# Fitting a nanobody to a mixed polar and nonpolar site on a staphylococcal regulator

This site poses a problem of mixed chemistry. Acidic and amide side chains, which need polar partners when they lose water, lie beside nonpolar groups and exposed backbone. The target is a putative mobile element-associated transcriptional regulator from Staphylococcus, possibly just one domain of it. All structures and outcomes here come from computation, and no binding has been measured.

Target: MEYSIRKKDLLILLVKNNMNQSDLCRKVPIERSYFSRIINGKTLPSEIMAIKIANTLNVDVSEIFEMKEKV

Starting nanobody: QVQLVESGGGLVQAGGSLRLSCAASGSPLFMYKMGWYRQAPGKQRELVAAISSNGKTDYADSVKGRFTISRDNAKNTVYLQMNSLKPGDTAVYYCNLEERRMGSTTNYWGQGTQVTVSS

Backbone model:
Amino acid sequence: MEYSIRKKDLLILLVKNNMNQSDLCRKVPIERSYFSRIINGKTLPSEIMAIKIANTLNVDVSEIFEMKEKV
Amino acid sequence: QVQLVESGGGLVQAGGSLRLSCAASGSPLFMYKMGWYRQAPGKQRELVAAISSNGKTDYADSVKGRFTISRDNAKNTVYLQMNSLKPGDTAVYYCNLEERRMGSTTNYWGQGTQVTVSS
Repeated sequence: MEYSIRKKDLLILLVKNNMNQSDLCRKVPIERSYFSRIINGKTLPSEIMAIKIANTLNVDVSEIFEMKEKV
Repeated sequence: QVQLVESGGGLVQAGGSLRLSCAASGSPLFMYKMGWYRQAPGKQRELVAAISSNGKTDYADSVKGRFTISRDNAKNTVYLQMNSLKPGDTAVYYCNLEERRMGSTTNYWGQGTQVTVSS
């Protein structure tokens, strides 16, 4: 099972929370370069990190990430 | 396809305890809000307890202090510990997985497990 980022929804959630990406990174906390790779689809966060990001935006993980369809 | 299977229901005397389990397959639980609902004959299905992906819980007033929801993401399982059971807790208990997305919510349900509390 793999999951992928819902980038558009994440960016909308940032606006709804009156944050930019820098603000999010400070509050999680998460390193800026690591977050950049996640949002650009270059890497996946760990489950723990995905939960922390979602918690900072006050949503469940499924609002930011979706499961990829596999056999 | 997400599937939920409840277990642990049965007949128990008032004041007793039961632990319900909900095993999920088809998707990892860490992504979702999970819940337990119950429905007694002739009544609407009602929320009993919910637990968010980050572990935040919510309980119906009628069960606070008696029931505890928990999740084990490694086992892909959600639990409901029910203590100090009363006849009014008699119902079919359903596991719920809630997938929230921007603009929509999808709910998945188990088949239910009967809990009967005798006096």

Numbering is sequential along each chain, rather than following an antibody scheme. Each variant modifies the running best and is compared with it.

## CDR2 and the target's N55 to D60 stretch

The first substitution is N54K in CDR2, where the asparagine hydrogen-bonds to target N55. Predicted affinity falls sharply. Lysine stays against N55 but hydrogen-bonds to target N58 instead, while the binder's S53 loses part of its hold on target D60. The longer, charged side chain may unsettle the loop.

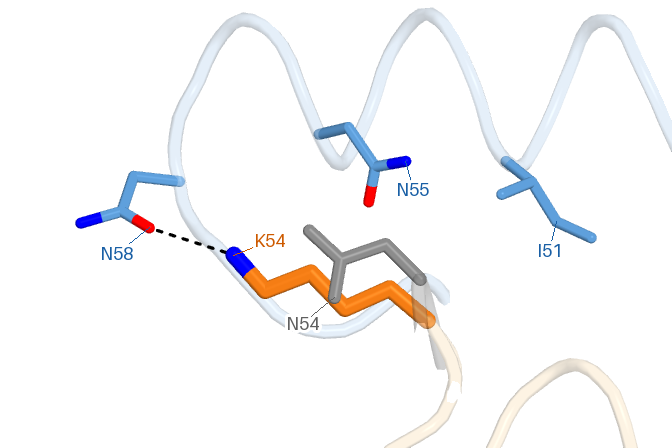
N54K beside target I51, N55 and N58, with the old side chain gray, the new one orange and target residues blue. Throughout, dashed lines are the polar contacts of just the one model drawn; a bond that most other predictions lack is treated as absent in the text.

Next, L29I in CDR1 accompanies S52R in CDR2. The leucine has no consistent target contact, and the serine only grazes target D60. This variant ranks better and becomes the running best. I29 remains uninvolved, whereas R52 forms a salt bridge with D60 and hydrogen-bonds to target N58, including its backbone. Arginine is the likelier contributor, though the substitutions are not separated.

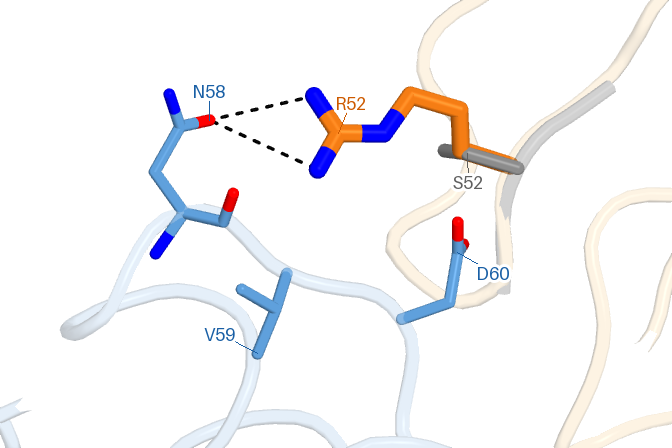
S52R with target N58, V59 and D60.

## CDR1 and the neighboring loops

M31I is paired with M102F. In CDR1, M31 lies against target V61, S62, F65, E66 and M67, making backbone hydrogen bonds with the first two; in CDR3, M102 rests on target D9, I12 and L13. The pair ranks far worse. No reliable binding arrangement emerges, so neither substitution can be singled out.

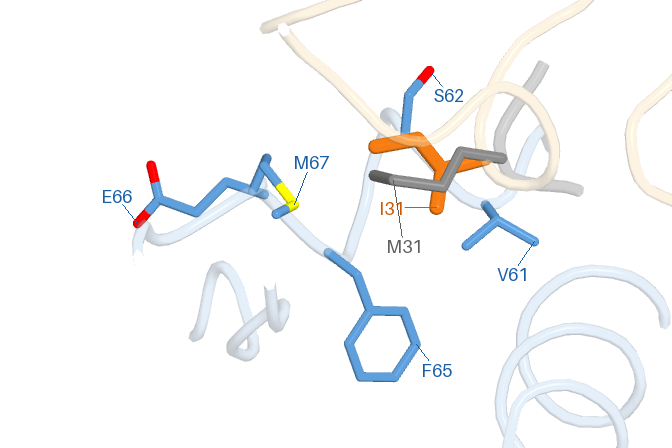
M31I with target V61, S62, F65, E66 and M67.

R52K keeps the positive charge at the position that engages target N58 and D60. Predicted affinity drops. Lysine finds no lasting partner, and the binder's S53 loses its hydrogen bonds to D60. Charge alone seems insufficient: arginine's broad guanidinium group can span partners that a single amine cannot.

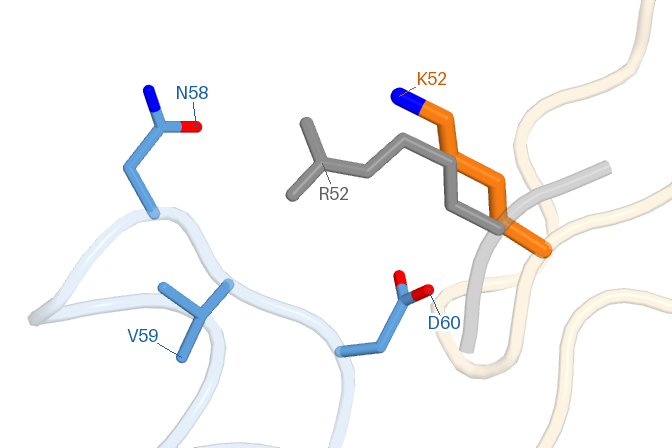
R52K with target N58, V59 and D60.

M31F puts a ring in place of the methionine lying across target V61, S62 and F65 to M67. It ranks worse. Phenylalanine keeps those contacts and even adds target Y3, so the contacts do not explain the decline. A rigid ring may simply fit less comfortably.

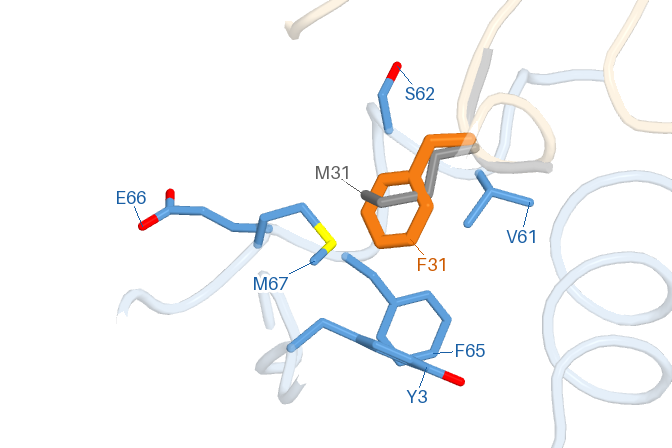
M31F with target Y3, V61, S62 and F65 to M67.

Y32I replaces a CDR1 tyrosine that leans on target S62. The result is a steep fall in predicted affinity, with no trustworthy model of the complex. The ring may matter more than its modest contact suggests, perhaps by supporting the loop.

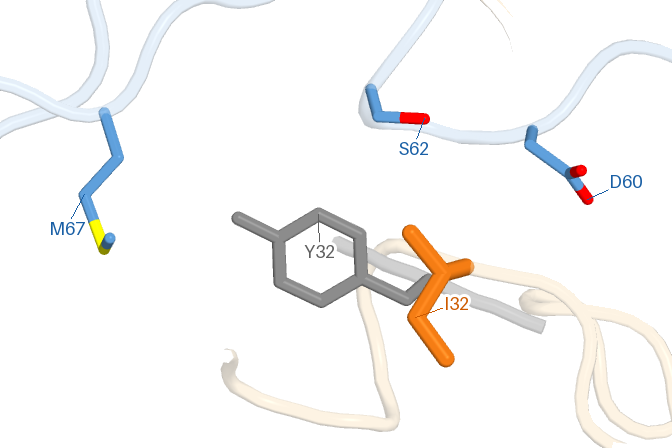
Y32I with target D60, S62 and M67.

M31L comes with R100S, changing both the methionine that reaches target F65 to M67 and a CDR3 arginine whose backbone hydrogen-bonds to target S62 and E63. This combination ranks worse. L31 keeps its backbone bonds but loses F65 to M67, and S100 loses the bond to E63. Either loss could outweigh the gains, which include a salt bridge from binder R101 to target D9.

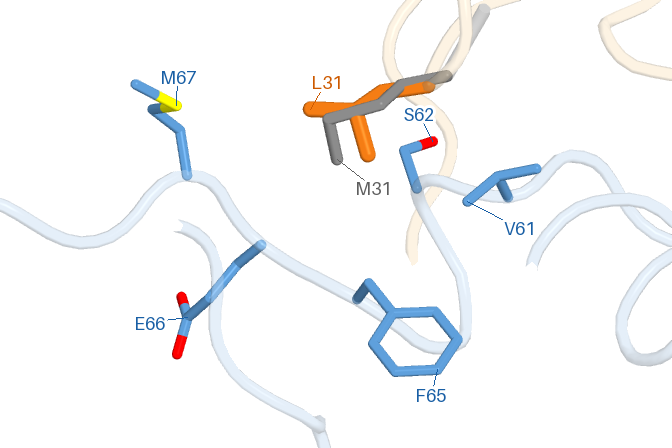
M31L with target V61, S62 and F65 to M67.

With Y32K, the tyrosine against target S62 becomes a flexible cation. The variant ranks far worse and cannot be placed on the target with confidence. Like isoleucine, lysine presumably fails to supply the ring's shape.

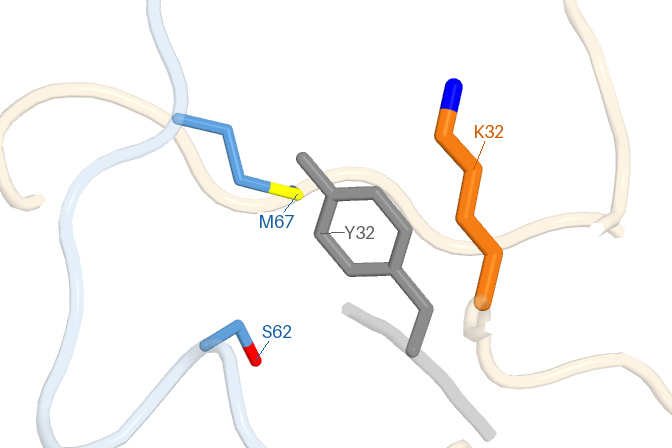
Y32K with target S62 and M67.

K33M and N54V together replace a CDR1 lysine that skims target D60 and the asparagine bonded to target N55. Predicted affinity declines. M33 stays marginal, while V54 touches target I51 and N55 without the hydrogen bond. Nonpolar contact may be a poor exchange for that bond, although removing a positive charge near D60 could also count.

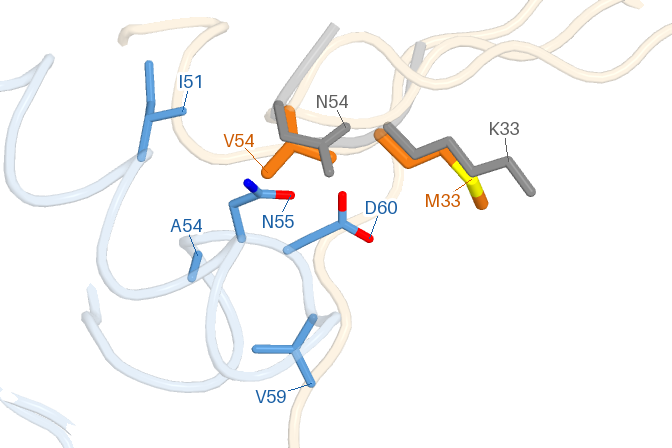
N54V and K33M with target I51, A54, N55, V59 and D60.

M31I now appears alone, replacing the methionine that stretches from target V61 to M67. It ranks far worse, so it can do heavy damage without M102F. Isoleucine retains V61 and S62 but loses F65 to M67, and binder R52 lets go of target N58. Branching next to the backbone probably shortens the reach and shifts the loops.

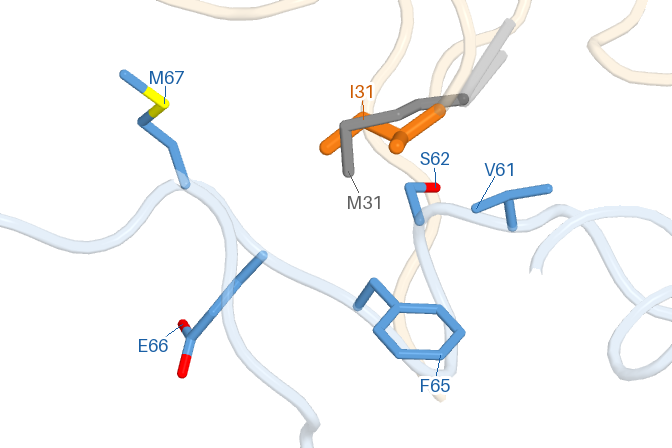
M31I with target V61, S62 and F65 to M67.

S27Y and R52A change a CDR1 serine that brushes target M67 and the arginine tied to target N58 and D60. Here predicted affinity falls a long way. Y27 only grazes target M1, and A52 has neither the salt bridge nor the hydrogen bonds. Losing arginine is the likely cause, in line with R52K, but tyrosine may contribute.

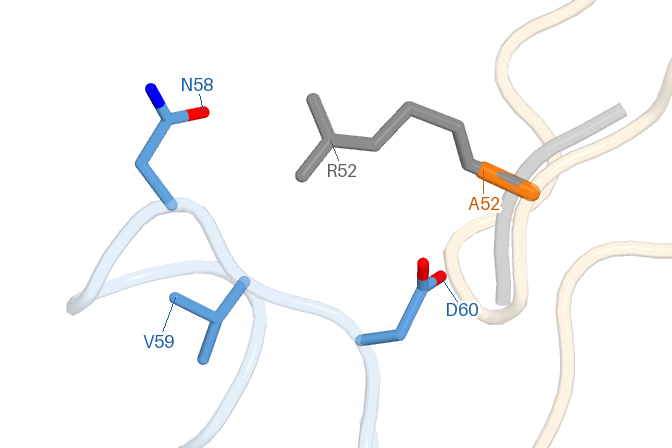
R52A with target N58, V59 and D60.

## Around target D60 and M67

K33A is combined with S53T. The lysine has only a glancing contact with target D60, while the CDR2 serine hydrogen-bonds to D60 and the backbone of target V61. The ranking is about the same, and the running best is retained. A33 remains peripheral. T53 gains nonpolar contact with V61, but its side-chain bond to D60 is absent, as are binder R52's bonds to target N58. Gains and losses may cancel.

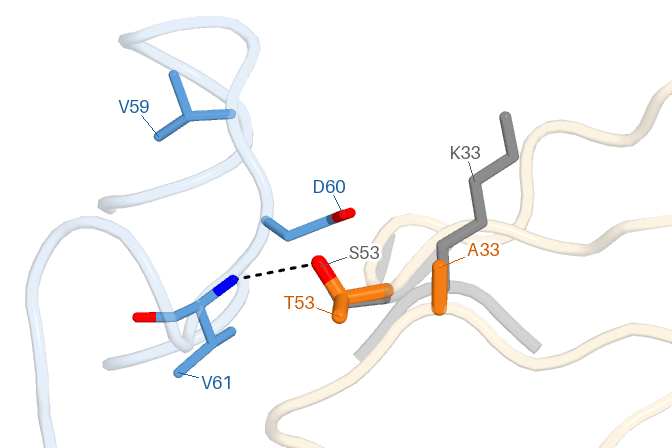
S53T and K33A with target V59, D60 and V61.

P28A removes a CDR1 proline resting on target M67. Predicted affinity is essentially unchanged, and the substitution is not kept. Alanine scarcely reaches M67, suggesting that this contact contributes little.

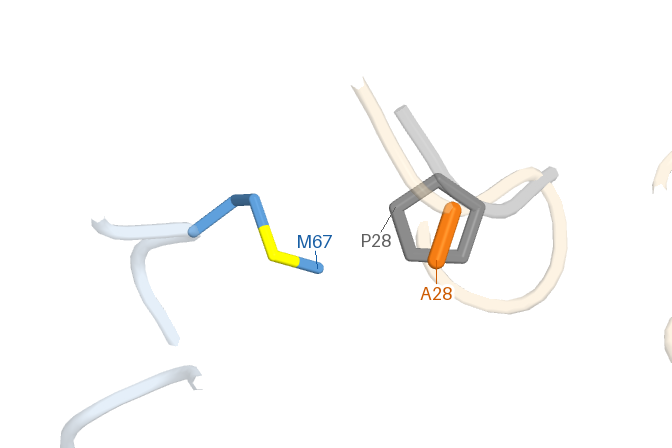
P28A with target M67.

S53T by itself adds a methyl group to the serine bonded to target D60 and V61. Predicted affinity rises, making this the running best. Threonine preserves serine's hydrogen bonds and also nestles against V61, although binder M31 loses its backbone bond to that residue. The methyl plausibly improves packing while the hydroxyl keeps its role. By comparison, K33A appears to have offset this benefit earlier.

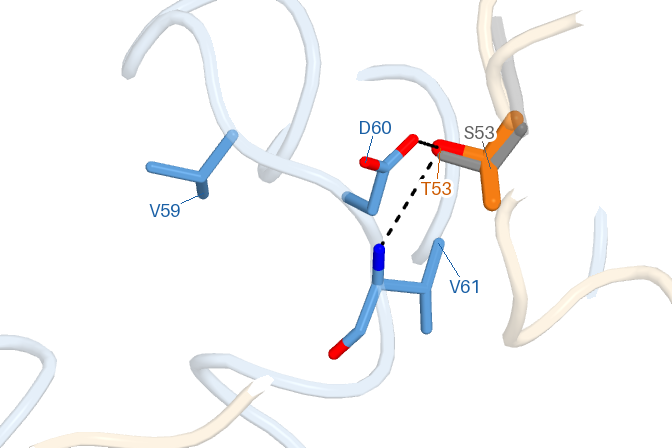
S53T with target V59, D60 and V61.

## Across all three loops

M31N and R101Q replace the methionine against target V61 and F65 to M67, and a CDR3 arginine lying close to the like-charged target R6. The variant ranks far worse, with no dependable docking geometry. A short, polar residue at 31 probably suits that largely nonpolar patch poorly, but R101Q's own effect is unknown.

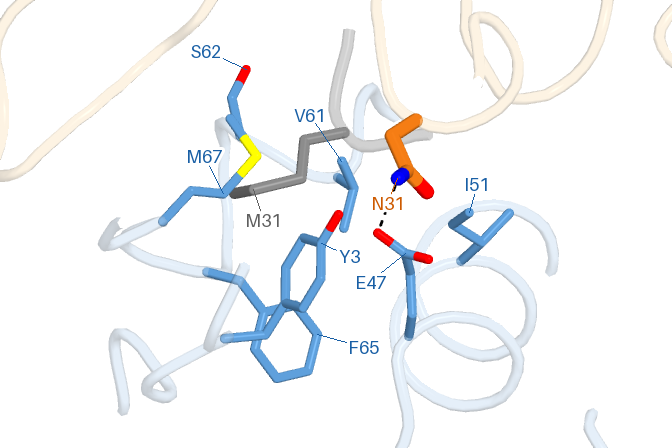
M31N with target Y3, E47, I51, V61, S62, F65 and M67.

R52T with T53R swaps the arginine that engages target N58 and D60 and the threonine that engages target D60 and V61. Predicted affinity plunges, and the model settles on no credible complex. The loop's composition is unchanged, so exact placement seems to matter.

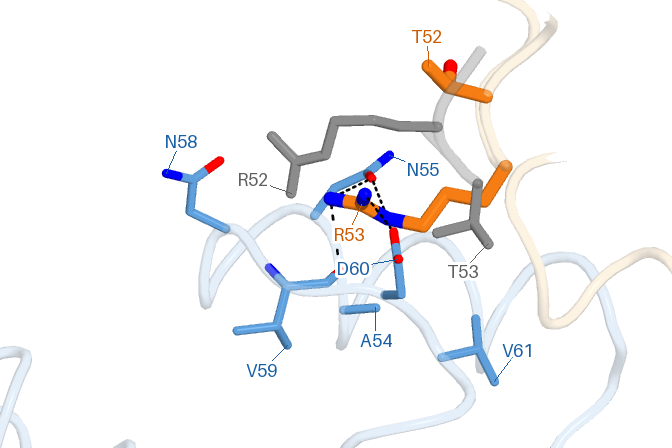
R52T and T53R with target A54, N55 and N58 to V61.

N54H and R100V alter the asparagine bonded to target N55 and the arginine whose backbone bonds to target S62 and E63. Together they rank worse. H54 still touches N55 and V100 still touches E63, but neither keeps its hydrogen bonds. Either loss could be responsible.

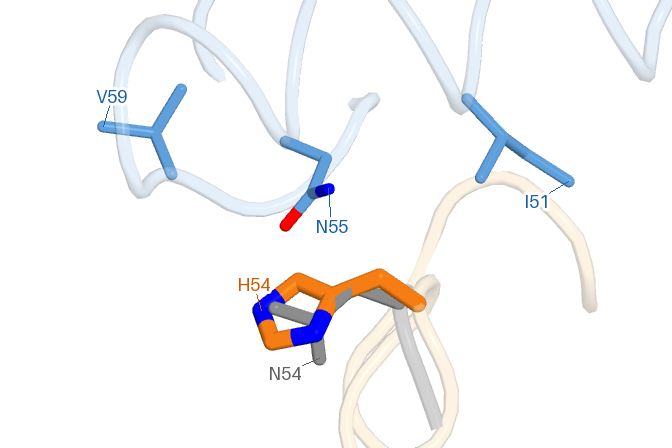
N54H with target I51, N55 and V59.

Y32N puts a small amide in place of the tyrosine against target S62. Predicted affinity falls steeply. Asparagine hardly reaches S62, binder M31 loses target M67, and binder T53 loses its hydrogen bonds to target D60. These wider losses suggest that tyrosine helps position its neighbors.

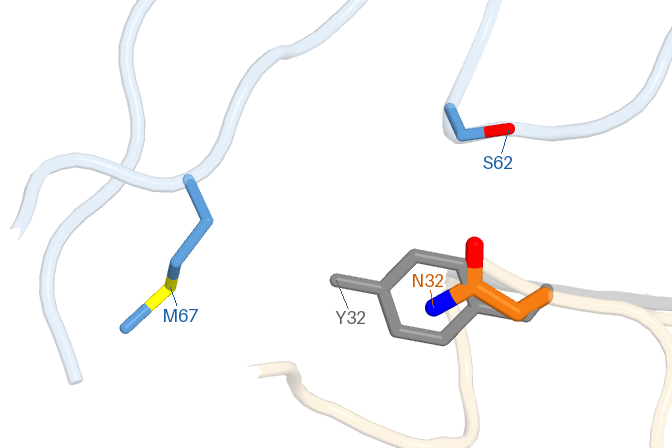
Y32N with target S62 and M67.

## The whole interface

The best design overall carries L29I, S52R and S53T. It ranks far better than the start, and its interface is predicted with confidence.

Final nanobody: QVQLVESGGGLVQAGGSLRLSCAASGSPIFMYKMGWYRQAPGKQRELVAAIRTNGKTDYADSVKGRFTISRDNAKNTVYLQMNSLKPGDTAVYYCNLEERRMGSTTNYWGQGTQVTVSS

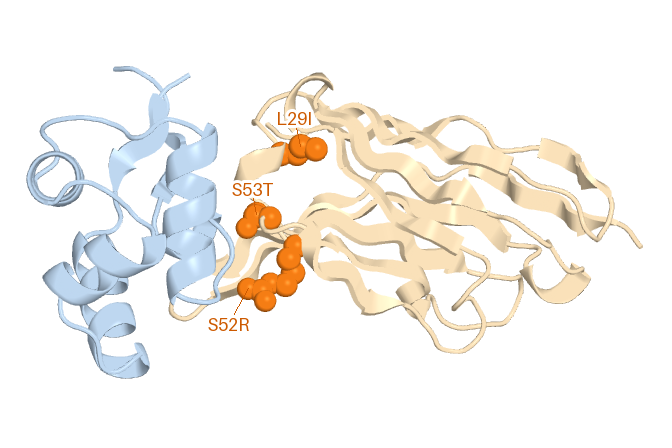
The final complex, with the target pale blue, the binder pale orange and side chains that differ from the start as orange spheres.

In CDR2, the predictions favor a precisely placed polar set: arginine at 52 for target N58 and D60, threonine at 53 for target D60 and V61, and asparagine at 54 for target N55. In CDR1, they favor a flexible, unbranched methionine at 31 reaching target F65 to M67, with tyrosine at 32 beside target S62. P28 appears more forgiving.

The binder's F30 covers target Y3, E47, I51 and V61, and its E99 forms a salt bridge with target R6, but neither is varied. R100, R101 and M102 complete the CDR3 contacts and are changed only alongside other substitutions, so their individual requirements remain open.

The predictions argue against lysine at 52 or 54, swapping 52 and 53, branched, aromatic or short polar residues at 31, and giving up the ring at 32. They favor added packing where it leaves the polar network around target D60 intact.